# Substitutions in a minibinder against a Streptomyces TetR protein

The target is a tetracycline repressor TetR C-terminal domain-containing protein from Streptomyces: MSRGSALFIVTPSRMAVAERGLSVLAAHGLDADSGMAVLRAVTSFVHGAAQTEIALRDYQERHGWTSGEETREALAPQMRHLMGTGRCPAFEQYALGASRKDDRAWEFAFGLDCVLDGIAQRLGI

The starting binder has 81 residues: MTPEEKRQKRELQIGIVALKLLHGAAKALPPGSPRRQVLETVFGNFREDFITMLYTYLGDPGVATRIKDAAIDYFAAKDRQ

Structure prediction before any mutation:
């Protein structure tokens, strides 16, 4: 990953950021391996969410779609065909019944809370 | 645009979105809370990566300067401090 190559550049400002994060986690009882793993878990989640948002924007722009509703309407014939096979009952339940299909902020906050709740459990906070 | 330039643009876009998400999430938490401290640390890492990418792009000073200025304006508008 090209962004990862910059992580091998050692500078005072990068070391200061790393030191602060590891110190916070060490103060809560995590050893260095666990503390770094926690920071990487949060970093990986946020990077993935950002990457997905950009990929979705690019996909919608290429097709001239301006919203999740417009995207779903454009794909509906294909989705109805796939739903008709009966092979995707859980996805069909989501497609027909979910109320938050375009709520990116809710999805990000929910996932981040899951990660942070796990961190809090390990830290006893 | 060359393949390398497309990849660099995408990396900058991802960085901007990540900083926006982290800024909003950290701001919603109480100052000094452990969760906010973790998010602020991760924000700093993404910011350092973003600055490093701008340095990498300085092979064309006019373009690099405009990208840097636009990024600085974006984060200033979002109260990134």
């Amino acid at each position: 990953m090209s962004r990862g190559s910059a992580l091998f550049i050692v500078t005072p400002s990068r070391m200061a950021v790393a030191e602060r994060g590891l110190s916070v986690l060490a103060a809560h009882g995590l050893d260095a391996d666990s503390g770094m793993a926690v920071l990487r878990a949060v970093t990986s989640f946020v990077h993935g969410a950002a990457q997905t948002e950009i990929a979705l924007r690019d996909y919608q722009e290429r097709h001239g779609w301006t919203s999740g509703e417009e995207t779903r309407e454009a794909l509906a014939p294909q989705m109805r065909h796939l739903m008709g096979t009966g092979r995707c009952p859980a996805f069909e339940q989501y497609a027909l019944g979910a109320s938050r299909k375009d709520d990116r902020a809710w999805e990000f906050a929910f996932g981040l809370d899951c990660v942070l709740d796990g961190i809090a459990q390990r830290l006893g906070i | 645009m060359t393949p390398e330039e497309k990849r660099q643009k995408r990396e900058l876009q991802i960085g901007i979105v990540a900083l926006k998400l982290l800024h909003g999430a950290a701001k919603a938490l109480p100052p000094g809370s452990p969760r906010r401290q973790v998010l602020e640390t991760v924000f700093g890492n993404f910011r350092e990566d973003f600055i490093t990418m701008l340095y990498t792009y300085l092979g064309d000073p006019g373009v690099a300067t405009r990208i840097k200025d636009a990024a600085i304006d974006y984060f200033a508008a979002k109260d990134r401090q």

Two binder helices cover a mostly helical site. Helix 1 lies against target Ala50, Ile54 and Phe108, while helix 2 reaches target Arg14, His28, Thr43 and Leu116. All structures and binding effects here are computed, not measured, and may be mistaken. Each step modifies the parent, the best design so far, and only an improvement replaces it.

## 1. Gln37Arg and Leu39Ser

Do Gln37Arg and Leu39Ser damage binding? They do; predicted binding suffers badly. In the parent, binder Gln37 rests on target Val24 and binder Leu39 on target Leu112. The variant cannot be placed reliably, so lost hydrophobic packing is only a possible cause.

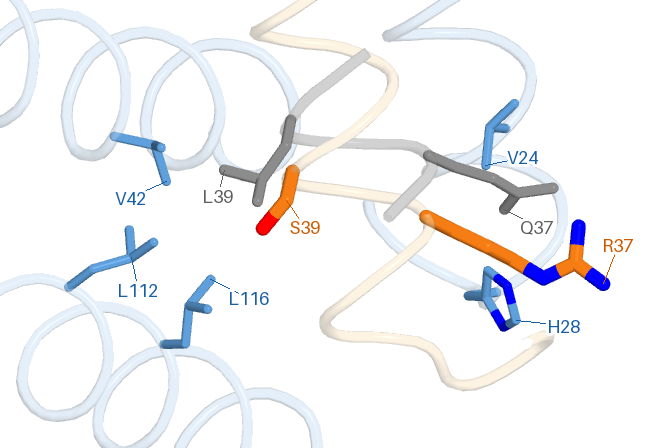
Leu39Ser and Gln37Arg near target Val24 and Leu112, with old side chains gray, new ones orange and target residues blue. In every panel, a dashed line is a polar contact in that particular model; only those that persist from model to model count as bonds in the text.

## 2. Ala25Lys and Arg35Glu

Could Ala25Lys and Arg35Glu cost the binder some grip? Yes, the modelled grip loosens. Binder Lys25 gains a salt bridge to target Asp113, but Glu35 loses arginine's bridge to target Asp117. Putting an acid near that aspartate may outweigh the gain.

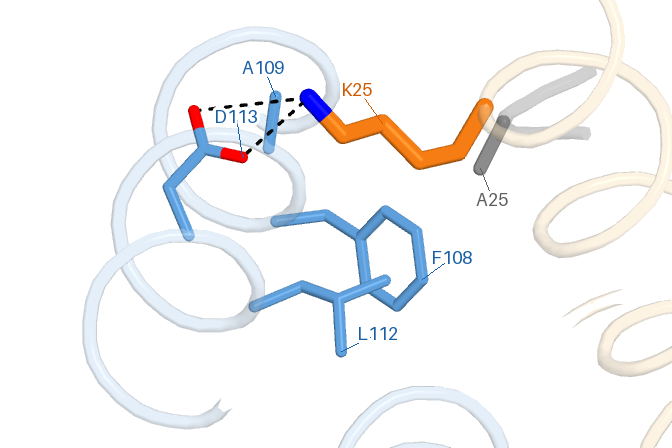
Ala25Lys beside target Leu112 and Asp113.

## 3. Glu11Leu and Arg35Leu

What's the effect of Glu11Leu and Arg35Leu on binding? Strongly negative, in the prediction. Leucines can supply neither binder Glu11's hydrogen bond to target Ser2 nor binder Arg35's bridge to target Asp117. No dependable complex emerges to show which loss matters.

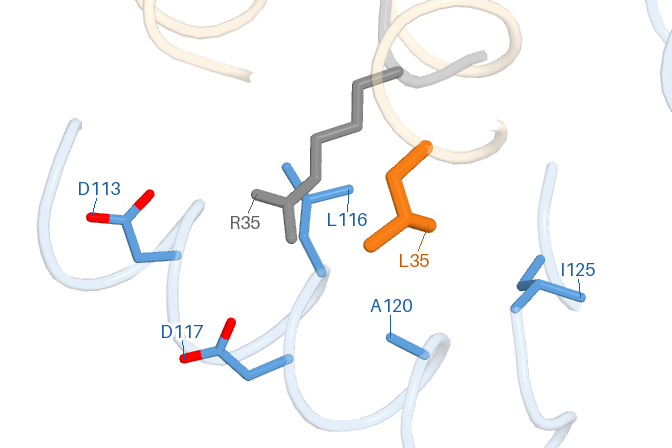
Arg35Leu beside target Leu116 and Asp117.

## 4. Val38Ser and Met53Gln

Does binding drop with Val38Ser and Met53Gln? Yes, it is predicted to drop steeply, leaving the binder's placement uncertain. Binder Val38 only grazes target Leu25, Leu39 and Val42, and binder Met53 has no lasting contact. These contacts explain little; polar replacements might unsettle the binder's own fold.

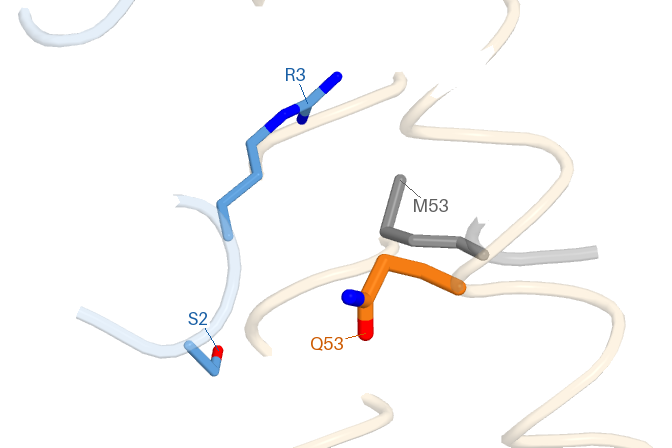
Met53Gln, with the variant overlaid on the parent's pose, near target Ser2 and Arg3.

## 5. Arg35Leu and Phe46Val

Do Arg35Leu and Phe46Val compromise binding relative to the parent? No, predicted binding roughly matches it. Binder Leu35 trades the salt bridge for contact with target Ile125, while binder Val46 gives up phenylalanine's contacts with target Thr43, Val46 and His47. New packing, including binder Ile14 against target His47, may compensate.

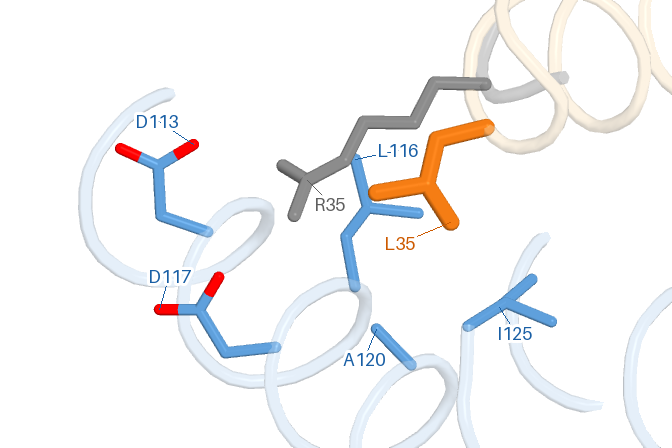
Arg35Leu among target Leu116, Asp117 and Ile125.

## 6. Ile14Asp and Val17Lys

Do Ile14Asp and Val17Lys harm binding? They do; computed binding suffers severely, with no trustworthy arrangement of the chains. In the parent, Ile14 meets target Gln51, and Val17 covers target Ala50, Glu53 and Ile54. Charged groups probably pay heavily for shedding water on this close-packed face.

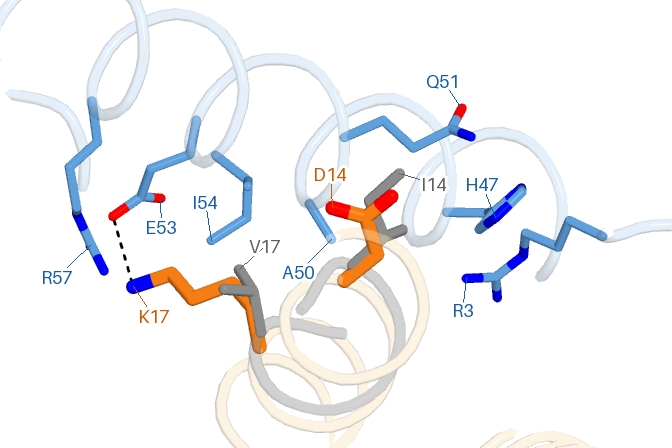
Val17Lys and Ile14Asp facing target Ala50, Gln51, Glu53 and Ile54.

## 7. Glu11Thr and Ala25Phe

Could Glu11Thr and Ala25Phe weaken the binder's hold? Yes, the predicted hold slackens. Binder Thr11 loses the hydrogen bond to target Ser2. Binder Phe25 spreads across target Phe108, Leu112 and their neighbours, where alanine hardly reaches. Either the lost bond or crowding by the ring could be responsible.

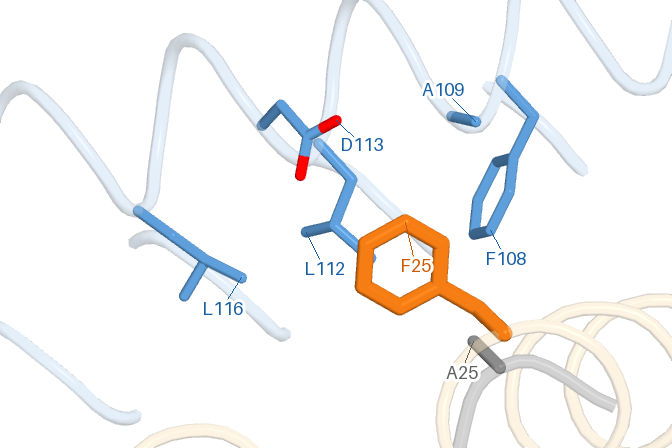
Ala25Phe against target Phe108, Leu112 and Leu116.

## 8. Gly15Ala and Thr56Arg

What's the predicted effect of Gly15Ala and Thr56Arg? Neutral. Binder position 15 stays out of contact, while Arg56 newly reaches target Ala6. That peripheral touch seems to add little, and the starting design remains the parent.

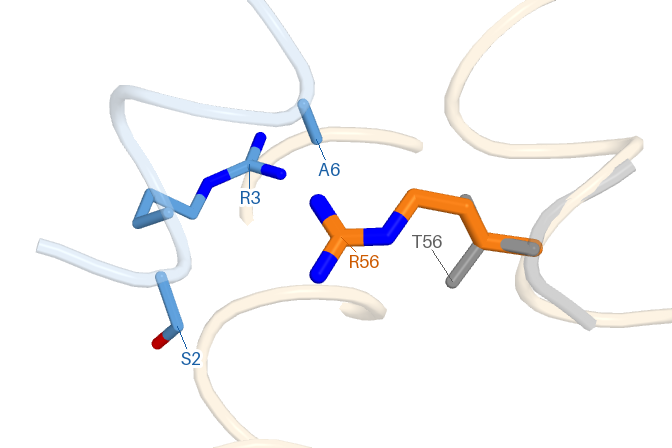
Thr56Arg near target Ser2, Arg3 and Ala6.

## 9. Arg10Glu and Leu22Ala

Does binding drop with Arg10Glu and Leu22Ala? No, predicted binding climbs, and this variant becomes the parent. Binder Glu10 replaces a salt bridge to target Asp58 with like charges side by side, which should be unfavorable. Binder Ala22 only brushes target Val46, where leucine sits firmly.

Meanwhile, binder Ala25 settles onto target Phe108, and binder Leu39 shifts from target Leu112 to target Val42 and Leu116. The smaller residue 22 may let the helices seat better, though neither substitution is tested alone.

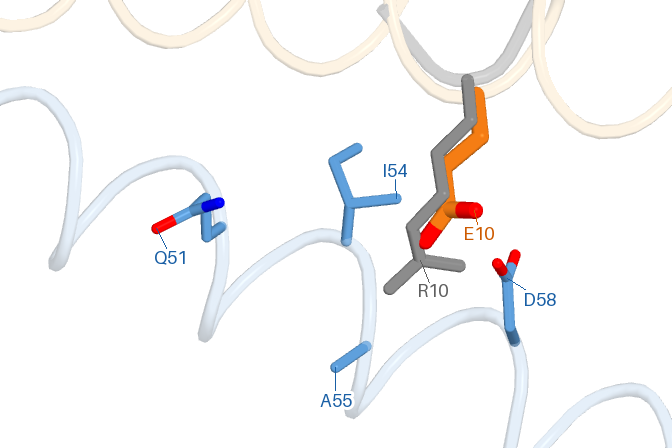
Arg10Glu beside target Ile54 and Asp58.

## 10. Ala25His and Glu48Tyr

Do Ala25His and Glu48Tyr compromise binding relative to the new parent? Yes, the prediction is far worse. Binder His25 adds a hydrogen bond to target Asp113, and Tyr48 bonds to target Thr11 instead of Ser13. Binder Leu39 slips back to target Leu112, suggesting that added bulk undoes the new seating.

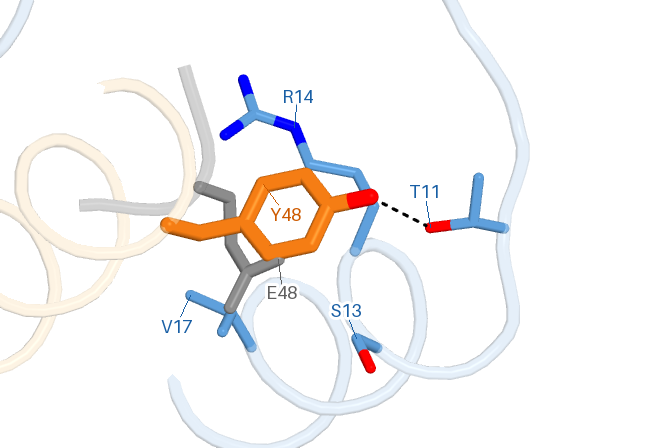
Glu48Tyr near target Thr11, Ser13 and Arg14.

## 11. Glu4Leu and Phe46Ala

Do Glu4Leu and Phe46Ala damage binding? They do; modelled binding suffers. Binder position 4 has no stable contact either way, while Ala46 loses the ring's packing against target Thr43, Val46 and His47. That loss is the likelier cause, although step 5 absorbs a similar one alongside other new contacts.

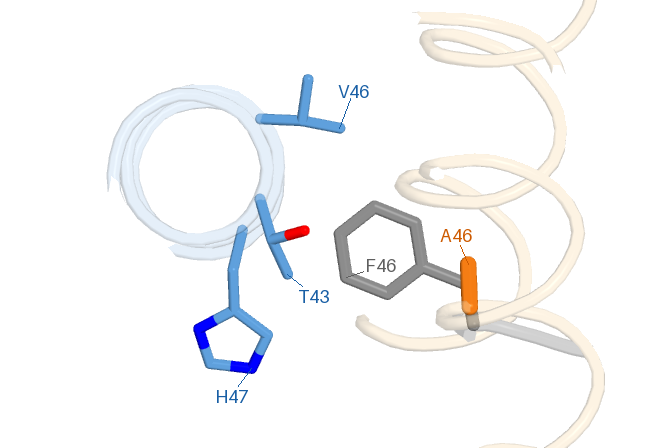
Phe46Ala facing target Thr43, Val46 and His47.

## 12. Glu10Tyr and Phe46Tyr

Could Glu10Tyr and Phe46Tyr cost the binder some grip? Yes, the grip is expected to loosen. Binder Tyr10 removes the like-charge pairing and leans on target Ile54. Binder Tyr46 hydrogen-bonds to target His47 but leaves target Thr43 and Val46, so its hydroxyl may draw the ring out of position.

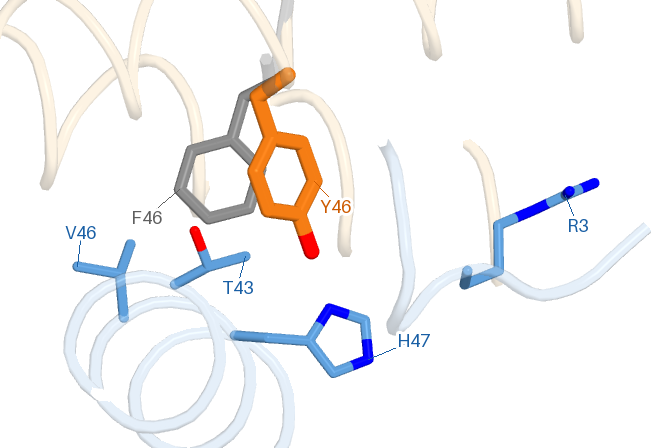
Phe46Tyr beside target Thr43, Val46 and His47.

## 13. Gln8Met and Leu39Tyr

What's the effect of Gln8Met and Leu39Tyr? Sharply negative, by prediction, with no credible bound structure. The parent's Gln8 makes no regular contact, whereas its Leu39 fits against target Val42 and Leu116. Tyrosine is plausibly too large and polar for that space.

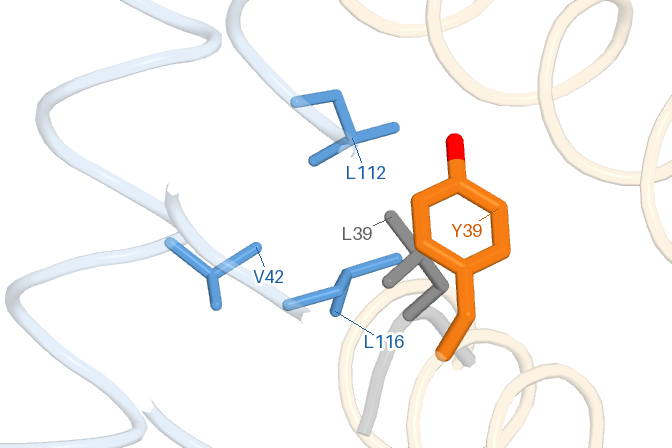
Leu39Tyr among target Val42, Leu112 and Leu116.

## 14. Val17Ala and Thr52Asp

Does binding fall with Val17Ala and Thr52Asp? No, predicted binding holds about steady, and the parent stays. Binder Ala17 keeps target Ala50 and Ile54 but loses Glu53. Binder Asp52 leaves target Leu7 and turns a hydrogen bond with target Arg14 into a salt bridge. Gains and losses may cancel.

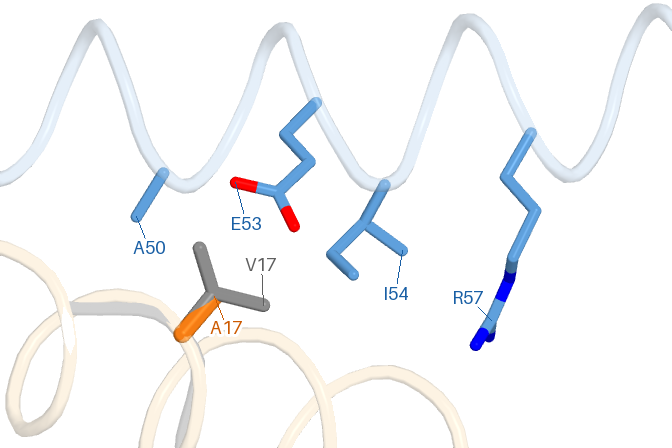
Val17Ala facing target Ala50, Glu53 and Ile54.

## 15. Glu10Arg and Pro34Leu

Do Glu10Arg and Pro34Leu compromise binding? No, they are a predicted improvement, and both are carried forward. Binder Arg10 regains its packing against target Ile54 and its bridge to target Asp58. Binder Leu34 keeps proline's contact with target His28 and adds target Leu25. Charge pairing and broader hydrophobic contact could both contribute.

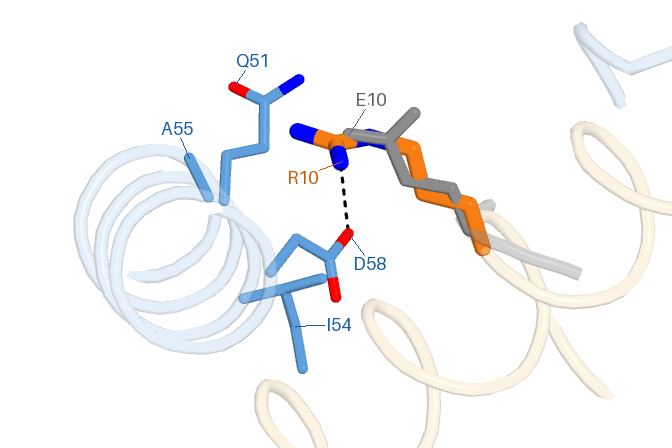
Glu10Arg beside target Ile54 and Asp58.

## 16. Asn45Leu and Asp49Ile

Do Asn45Leu and Asp49Ile damage binding? They don't; computed binding is about level, and the parent stays. Binder Leu45 exchanges a hydrogen bond to target Thr43 for packing against target Val17 and Ala18. Binder Ile49 loses the bridge to target Arg14 but lies against it and target Leu7. Nonpolar contact apparently offsets the polar losses.

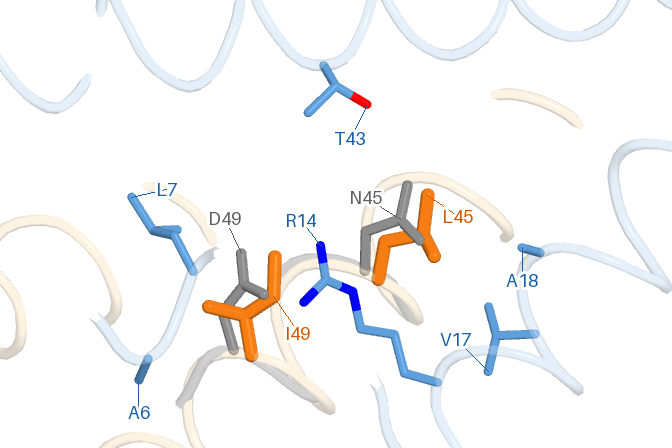
Asn45Leu and Asp49Ile near target Leu7, Arg14, Val17 and Thr43.

## Which design ranks highest?

The step 15 variant leads, with predicted binding far better than the start: MTPEEKRQKRELQIGIVALKLAHGAAKALPPGSLRRQVLETVFGNFREDFITMLYTYLGDPGVATRIKDAAIDYFAAKDRQ

With Arg10 restored, it differs from the start only by Leu22Ala and Pro34Leu.

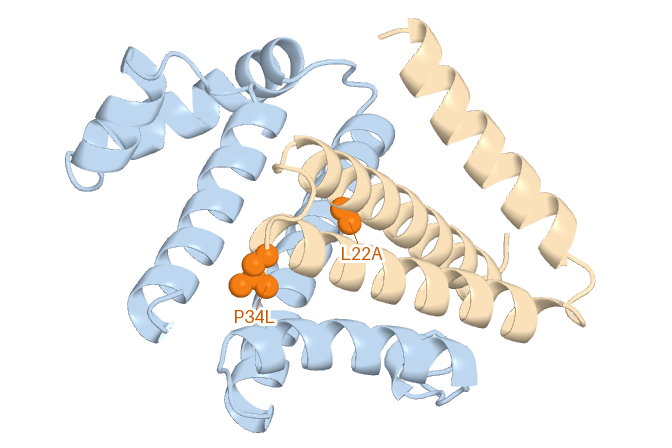
The final complex, with the target pale blue, the binder pale orange and the Leu22Ala and Pro34Leu side chains as orange spheres.

## What does this target want from a binder?

On helix 1, the predictions favor nonpolar side chains at binder positions 14, 17 and 21, facing the target's Ala50 region, and small ones at 22 and 25. Binder Arg10 complements target Asp58, although a design can improve without that bridge.

On helix 2, they favor leucines at binder positions 34 and 39, valine at 38 and phenylalanine at 46, all meeting largely hydrophobic surface. The best design also pairs its Arg35 with target Asp117 and its Glu48 with target Ser13, while its positions 45 and 49 accept either the polar or the nonpolar pair.

The predictions discourage charges at binder positions 14 and 17, bulk at 25, an acid at 35, and polar replacements at 38 or 39. Because every step pairs two substitutions, these preferences for individual positions remain inferences.